User: The target is a tail assembly chaperone from Comamonadaceae: MAKIVLGKRPESFKRKVSFPMLDGTTGVIHCEFFYRTKSEFGQLVDEIAEAAAIPASGSPGTISDILGNAVRKNGDYLLKIVKAWDLEDVEVNAENATRFADEIPGGATAIFDAYREGCVEGKLGN
The starting design is a 66-residue minibinder: MTPEEIIELYEKKIRKNVPNEKLAEKLVESVKMIVDSLAKQGGDAGSPETIKLVIESEFAGVLLSN

Predicted starting complex, target first:
């Protein structure tokens, strides 16, 4: 008989991530995510928020500067949450995560949303 | 939407998702800086759609979809 055991946790969990593509079709990525508890997820969000904040003495710069920095940062954050994905011939690494965030409109947000739903709401699979 | 309405929209989302008040205030100031900068440029850069795209790209890991 299976029991709920506190402190025992999976290393990862899987979710299907769906998002609209520019050609009107639905993009689908099957992701394997690193497991985080709700408190660990909260710490990750705080880390992301601190990195995204513009210093009071700083300037946002041009649209190109803002989006370029965002793409790199979002790629870094994808690496913190995605253990594996089913993109053909695309390894989970810094270069490819940055490319994904740059080339796929709304893709990084869709992956972050799916990760949050898994960690916080316990929604798994699809 | 006006620049002010965009700021208010994202302030609500940030404060909902980031309970640390000091950190939320930093992010709201960042949103204001981005909105003011893009609105000042005008044209397509200052459009509500472009401004929202830039904000959602910058804060993708913080903003929860609704």
């Amino acid at each position: 008989m299976a029991k709920i055991v506190l402190g025992k946790r999976p290393e990862s969990f899987k979710r299907k991530v769906s998002f609209p593509m520019l050609d009107g079709t639905t993009g689908v990525i099957h992701c394997e995510f690193f497991y985080r508890t709700k408190s660990e997820f909260g710490q990750l969000v705080d880390e992301i928020a601190e990195a995204a904040a513009i210093p009071a003495s700083g300037s946002p710069g041009t649209i190109s500067d803002i989006l370029g920095n965002a793409v790199r940062k979002n790629g870094d954050y994808l690496l913190k949450i995605v253990k594996a994905w089913d993109l053909e011939d695309v390894e989970v690494n810094a270069e490819n995560a940055t490319r994904f965030a740059d080339e796929i409109p709304g893709g990084a947000t869709a992956i972050f949303d799916a990760y949050r739903e898994g960690c916080v709401e316990g929604k798994l699979g699809n | 939407m006006t620049p002010e309405e965009i700021i208010e929209l994202y302030e609500k989302k940030i404060r909902k998702n980031v309970p640390n008040e000091k950190l939320a205030e930093k992010l709201v100031e960042s949103v204001k800086m981005i909105v003011d900068s893009l609105a000042k440029q005008g044209g397509d850069a200052g459009s509500p759609e472009t401004i929202k795209l830039v904000i959602e790209s910058e804060f993708a890991g913080v903003l929860l979809s609704n």
How does it sit on the target?

Reply: The prediction cannot place it with any confidence. Every structure and outcome here is computed, and none is measured in a lab.

User: Summarise the binding consequence of the F59V mutant.

Reply: Reduced binding is predicted. The mutation trades an aromatic ring in the binder's third helix for a small, branched side chain. Neither version docks reliably, so contacts cannot explain the loss. The starting design remains the current lead.

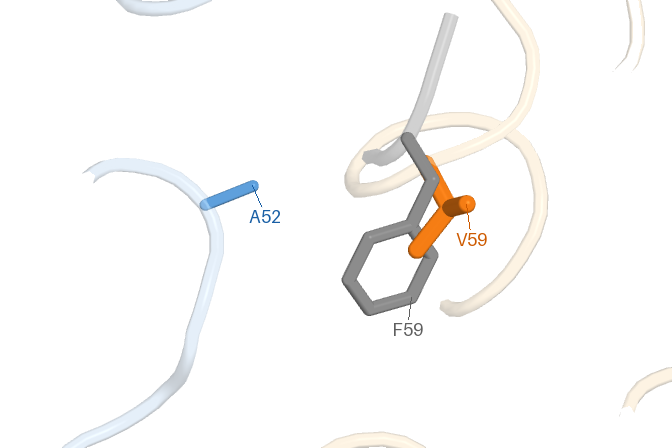
F59V near target Ala52, with the old side chain gray, the new one orange and the target's residues blue. Dashes in these pictures mark polar contacts in a single prediction; only those that persist from model to model count as bonds in the text.

User: Verdict on S37D?

Reply: Neutral, as modelled. Aspartate adds a negative charge to the binder's second helix, but the placement stays uncertain, and Ser37 is kept.

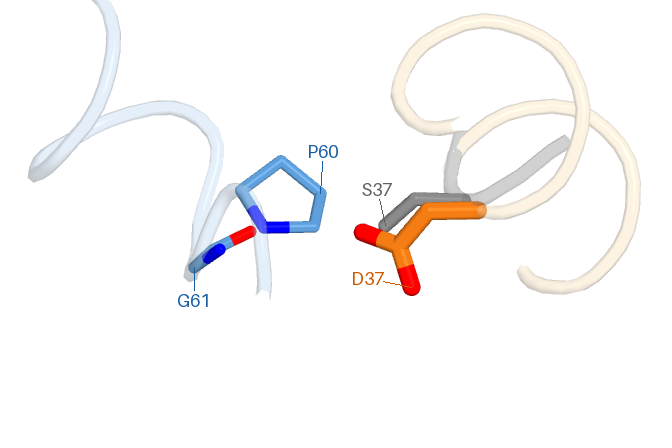
S37D with target Pro60 and Gly61.

User: If the M33K mutant were made, would it lose grip on the target?

Reply: No, its predicted grip stays about the same. A positive charge in place of this second-helix methionine still gives no settled pose, and the mutation is dropped.

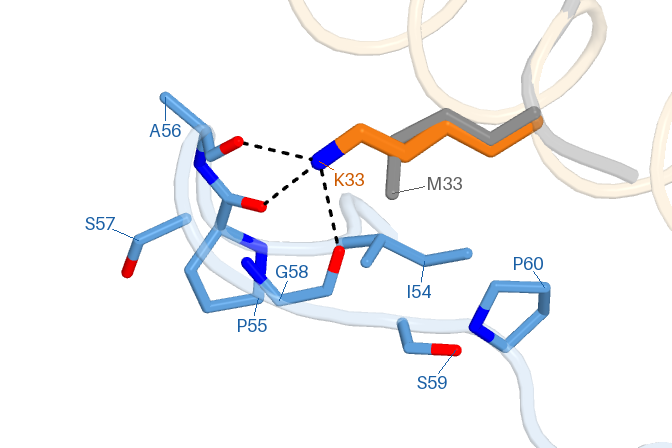
M33K beside the target stretch from Ile54 to Pro60.

User: Tell me if L64A compromises binding.

Reply: No, computed binding is much the same. With the leucine in its tail trimmed, the binder still lacks a dependable placement, so Leu64 stays.

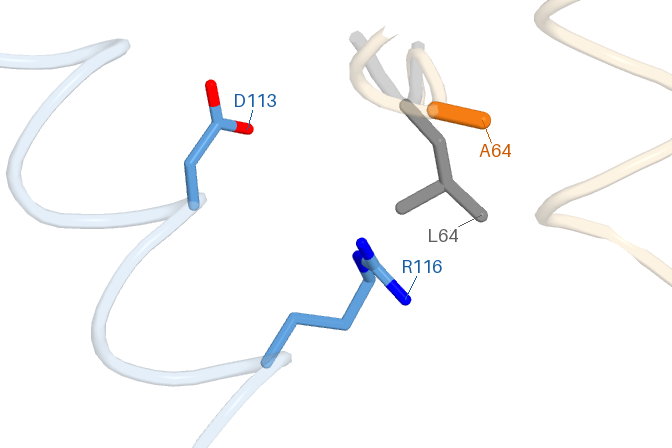
L64A with target Asp113 and Arg116.

User: Could E58S weaken the interaction?

Reply: Unlikely; it is predicted to strengthen it. The binder now docks convincingly, with Ser58 on its third helix just brushing target Ala52, Ile66 and Ala70. That patch is nonpolar, so the benefit probably comes from removing a long, charged glutamate that would be costly to bury. This mutant becomes the current lead.

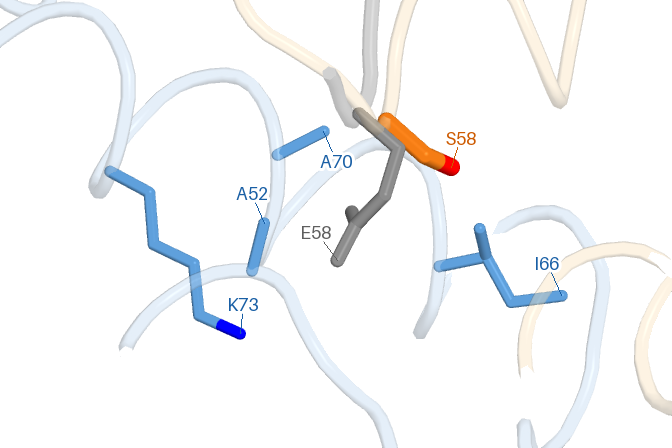
E58S among target Ala52, Ile66, Ala70 and Lys73.

User: Summarise what V54A does to binding.

Reply: Enhanced binding is expected. Val54, on the binder's third helix, rests against target Ile66, whereas alanine only grazes target Ile63, Ile66 and Leu67. Elsewhere, binder Leu38 now meets target Ile66, binder Thr50 meets target Ile63, and binder Ser37 hydrogen-bonds to the backbone of target Gly61, although binder Leu27 leaves target Ala52. The smaller side chain may let both helices settle closer. V54A joins E58S in the current lead.

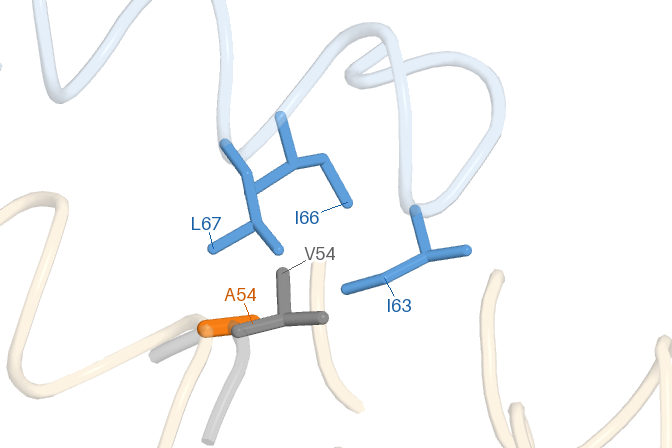
V54A with target Ile63, Ile66 and Leu67.

User: Verdict on S30Y?

Reply: Detrimental, by prediction. Ser30, on the binder's second helix, lies against target Ile54 and hydrogen-bonds to its backbone. Tyrosine instead touches target Ala52, Ala53, Pro55 and Pro60. Binder Ile34 gains target Pro60, but it and binder Met33 lose target Ile54, and binder Leu64 loses target Phe112. The ring seems too bulky for the close fit against this target loop, and Ser30 stays.

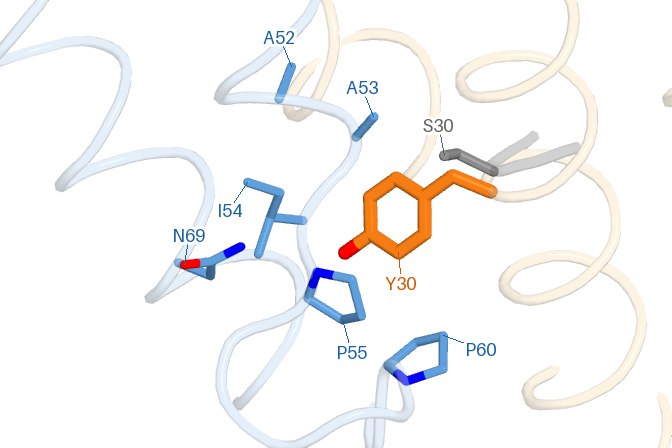
S30Y with target Ala52, Ala53, Ile54, Pro55 and Pro60.

User: Would an F59P mutant lose grip on the target?

Reply: Yes, its modelled grip loosens sharply. Binder Phe59 leans on target Ala52, and with proline there the binder can no longer be placed reliably. Proline removes the ring and lacks a backbone amide hydrogen, so it may also distort the third helix. Phe59 is kept.

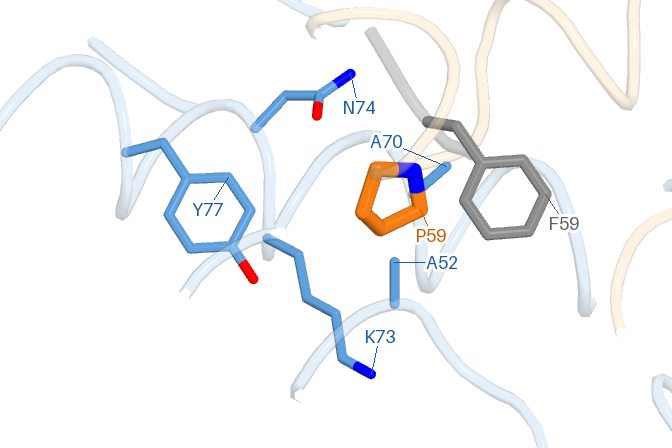
F59P with target Ala52, Ala70, Lys73, Asn74 and Tyr77.

User: Tell me if G61P compromises binding.

Reply: It doesn't; it strengthens predicted binding. Binder Gly61 hardly reaches target Ile48 and Phe112, while proline nestles against both and against target Tyr77. Binder Leu27, Ile34 and Leu64 gain contact with target Ala52, Ile66 and Asp113, respectively. In exchange, binder Val62 leaves target Ile48, and the backbone of binder Ser65 loses its hydrogen bond to target Asp113. The ring plausibly fills a hydrophobic hollow, and proline may be easier to accommodate this near the end of the third helix. G61P is carried forward.

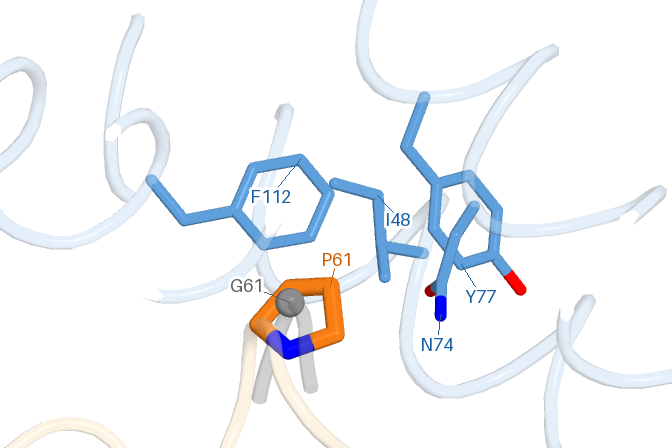
G61P with target Ile48, Asn74, Tyr77 and Phe112.

User: Could M33V weaken the interaction?

Reply: Yes, the prediction is that it does. Binder Met33 spans target Ile54 and Pro60, but valine reaches only Pro60. Binder Ile34 also loses target Ile66, while binder Ser30 gains target Ala53. Valine may be too short to cover this loop, and it suits a helix less well. Met33 stays.

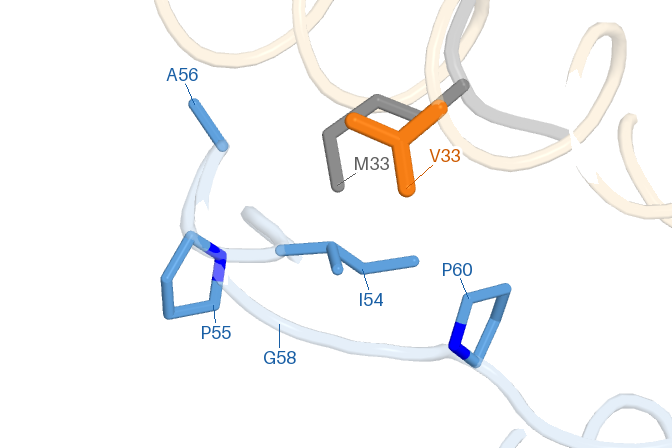
M33V with target Ile54, Pro55, Ala56, Gly58 and Pro60.

User: Summarise the binding consequence of L64I.

Reply: Essentially unaltered binding is predicted. In the binder's tail, Leu64 lies against target Phe112, Asp113 and Arg116. Isoleucine covers target Thr109, Phe112 and Asp113, and its backbone hydrogen-bonds to target Arg116. Binder Ser65 gains target Val45 as binder Leu27 loses target Ala52. The trades appear to cancel, and the current lead is unchanged.

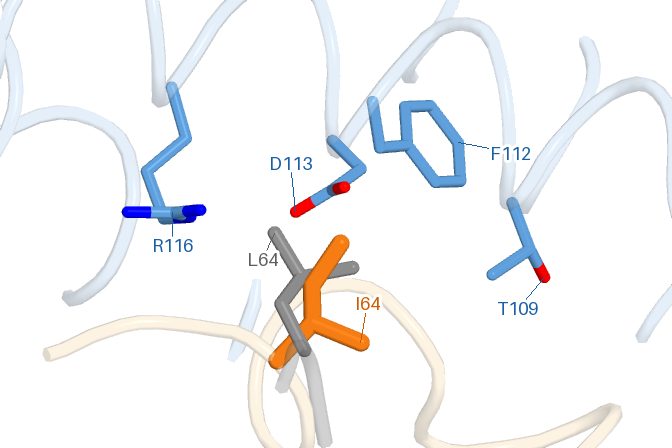
L64I with target Thr109, Phe112, Asp113 and Arg116.

User: Verdict on S57M?

Reply: Neutral in the prediction. This third-helix position keeps its backbone hydrogen bond to target Asn74. Methionine reaches target Leu67, but binder Leu53 loses that same residue, so one contact may simply replace another. Binder Ala45 also meets target Ile63, to no clear benefit. The binder keeps Ser57.

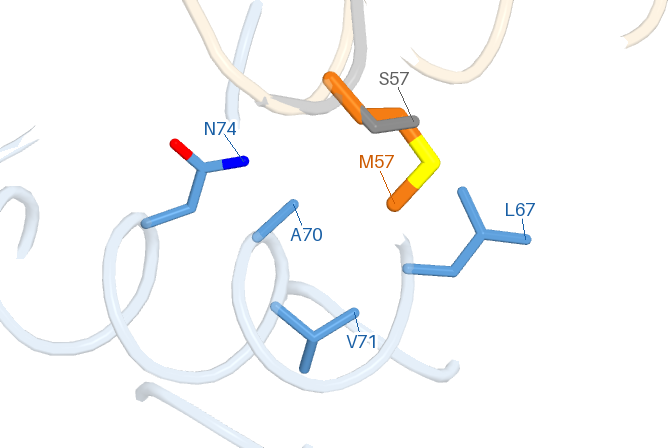
S57M with target Leu67, Ala70, Val71 and Asn74.

User: If V62L were made, would the binder lose grip?

Reply: No, its predicted grip tightens greatly. Val62, at the end of the binder's third helix, touches target Ala49, while leucine presses on both Ile48 and Ala49. Its longer reach probably buries more of this nonpolar helix face, outweighing the contact lost between binder Ile34 and target Ile66. V62L enters the current lead.

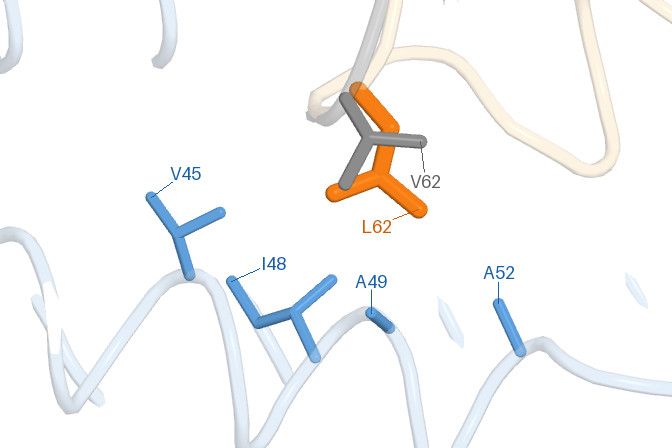
V62L with target Val45, Ile48, Ala49 and Ala52.

User: Tell me if K26R compromises binding.

Reply: No, modelled binding is intact. Lys26, on the binder's second helix, forms a salt bridge with target Glu50, whereas arginine rests on target Ala53. That suggests this particular bridge is replaceable, but with nothing gained, Lys26 stays.

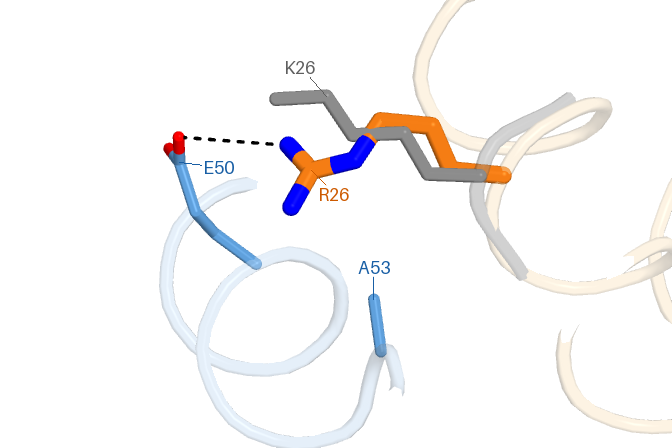
K26R with target Glu50 and Ala53.

User: Could N20K weaken the interaction?

Reply: Yes, it is expected to weaken it severely. Asn20, in the loop before the binder's second helix, only skims target Asp46. Lysine might seem a good partner for that acid, yet the mutant has no reliable docking position. So faint a contact doesn't explain this; perhaps asparagine helps shape the binder's own loop. Asn20 is kept.

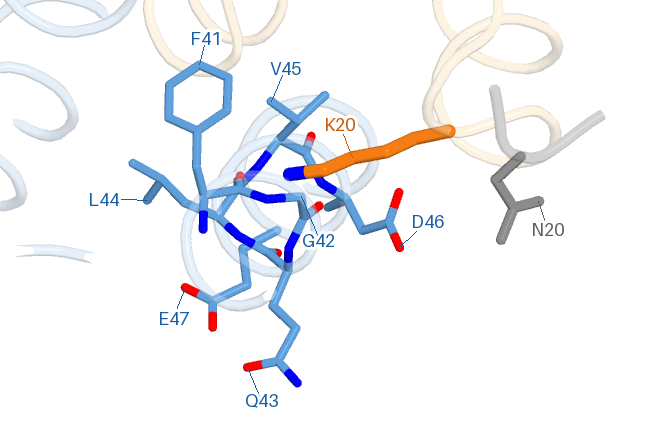
N20K laid onto the earlier design's pose, beside target residues Phe41 to Glu47.

User: Summarise the binding consequence of M33K, this time on the current lead.

Reply: Predicted binding is about unaltered. Like binder Met33, lysine lies along target Ile54, and it adds hydrogen bonds to the backbone of target Pro55, Ala56 and Gly58. Those may only repay the cost of taking its charge out of water. Set beside valine, this suggests that reaching Ile54 is what counts. Met33 stays.

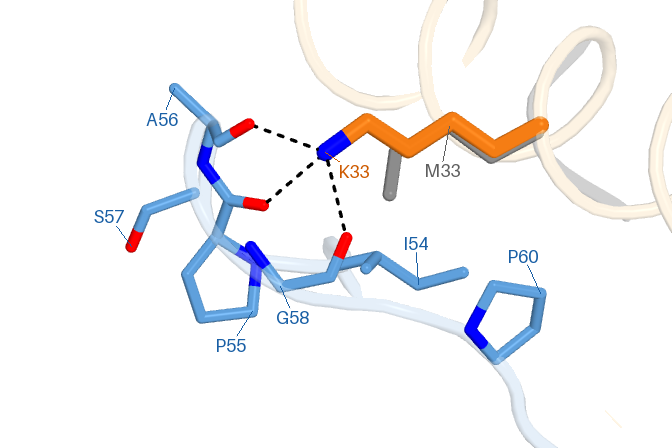
M33K with target Ile54, Pro55, Ala56, Gly58 and Pro60.

User: Verdict on I34Q?

Reply: Strongly detrimental, as computed. Ile34, on the binder's second helix, sits against target Ile54, while glutamine lies against target Pro60 and Ile66. Binder Ser30 loses both its packing and its hydrogen bond with target Ile54, bonding to the backbone of target Ala53 instead, and the salt bridge from binder Lys26 to target Glu50 breaks. A polar amide in this hydrophobic spot probably shifts how the helix meets the target loop. The mutation is dropped.

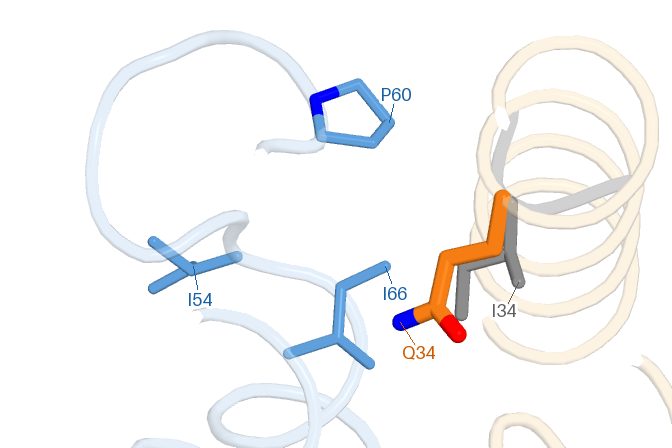
I34Q with target Ile54, Pro60 and Ile66.

User: Which design comes out best overall?

Reply: The one carrying V54A, E58S, G61P and V62L. It has a confidently modelled interface and is predicted to bind far better than the start.
Its sequence is: MTPEEIIELYEKKIRKNVPNEKLAEKLVESVKMIVDSLAKQGGDAGSPETIKLAIESSFAPLLLSN

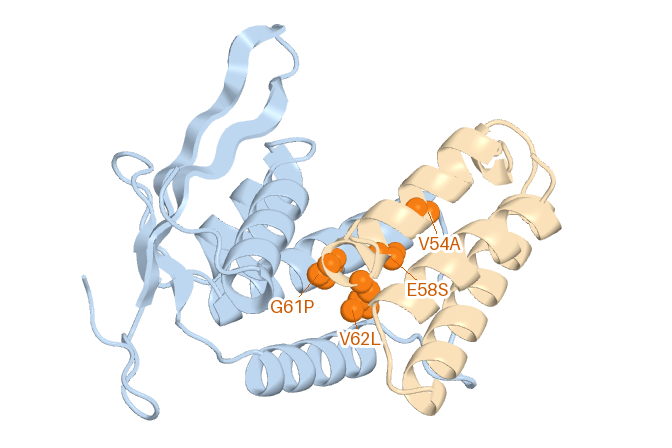
The whole final complex, with the target pale blue, the binder pale orange and the side chains that differ from the start as orange spheres.

User: What does this target want from a binder?

Reply: The predictions favor a close, mostly nonpolar fit along the binder's second and third helices. At the end of the third, binder Pro61 and Leu62 cover the patch formed by target Ile48, Ala49, Tyr77 and Phe112, with binder Phe59 on target Ala52. Small, uncharged residues are preferred at binder positions 54 and 58, facing the target helix around Ile66. In the binder's tail, either leucine or isoleucine at 64 serves against target Phe112.

On the second helix, the predictions favor staying in touch with target Ile54, through a small hydrogen-bonding serine at binder position 30, a long side chain at 33 and a hydrophobic isoleucine at 34. Binder Ser37 and Gln41 add hydrogen bonds to the backbone of target Gly61. The binder changes they argue against are a bulky ring at 30, a short branched residue at 33, a polar amide at 34, valine or proline at 59, and lysine in place of Asn20.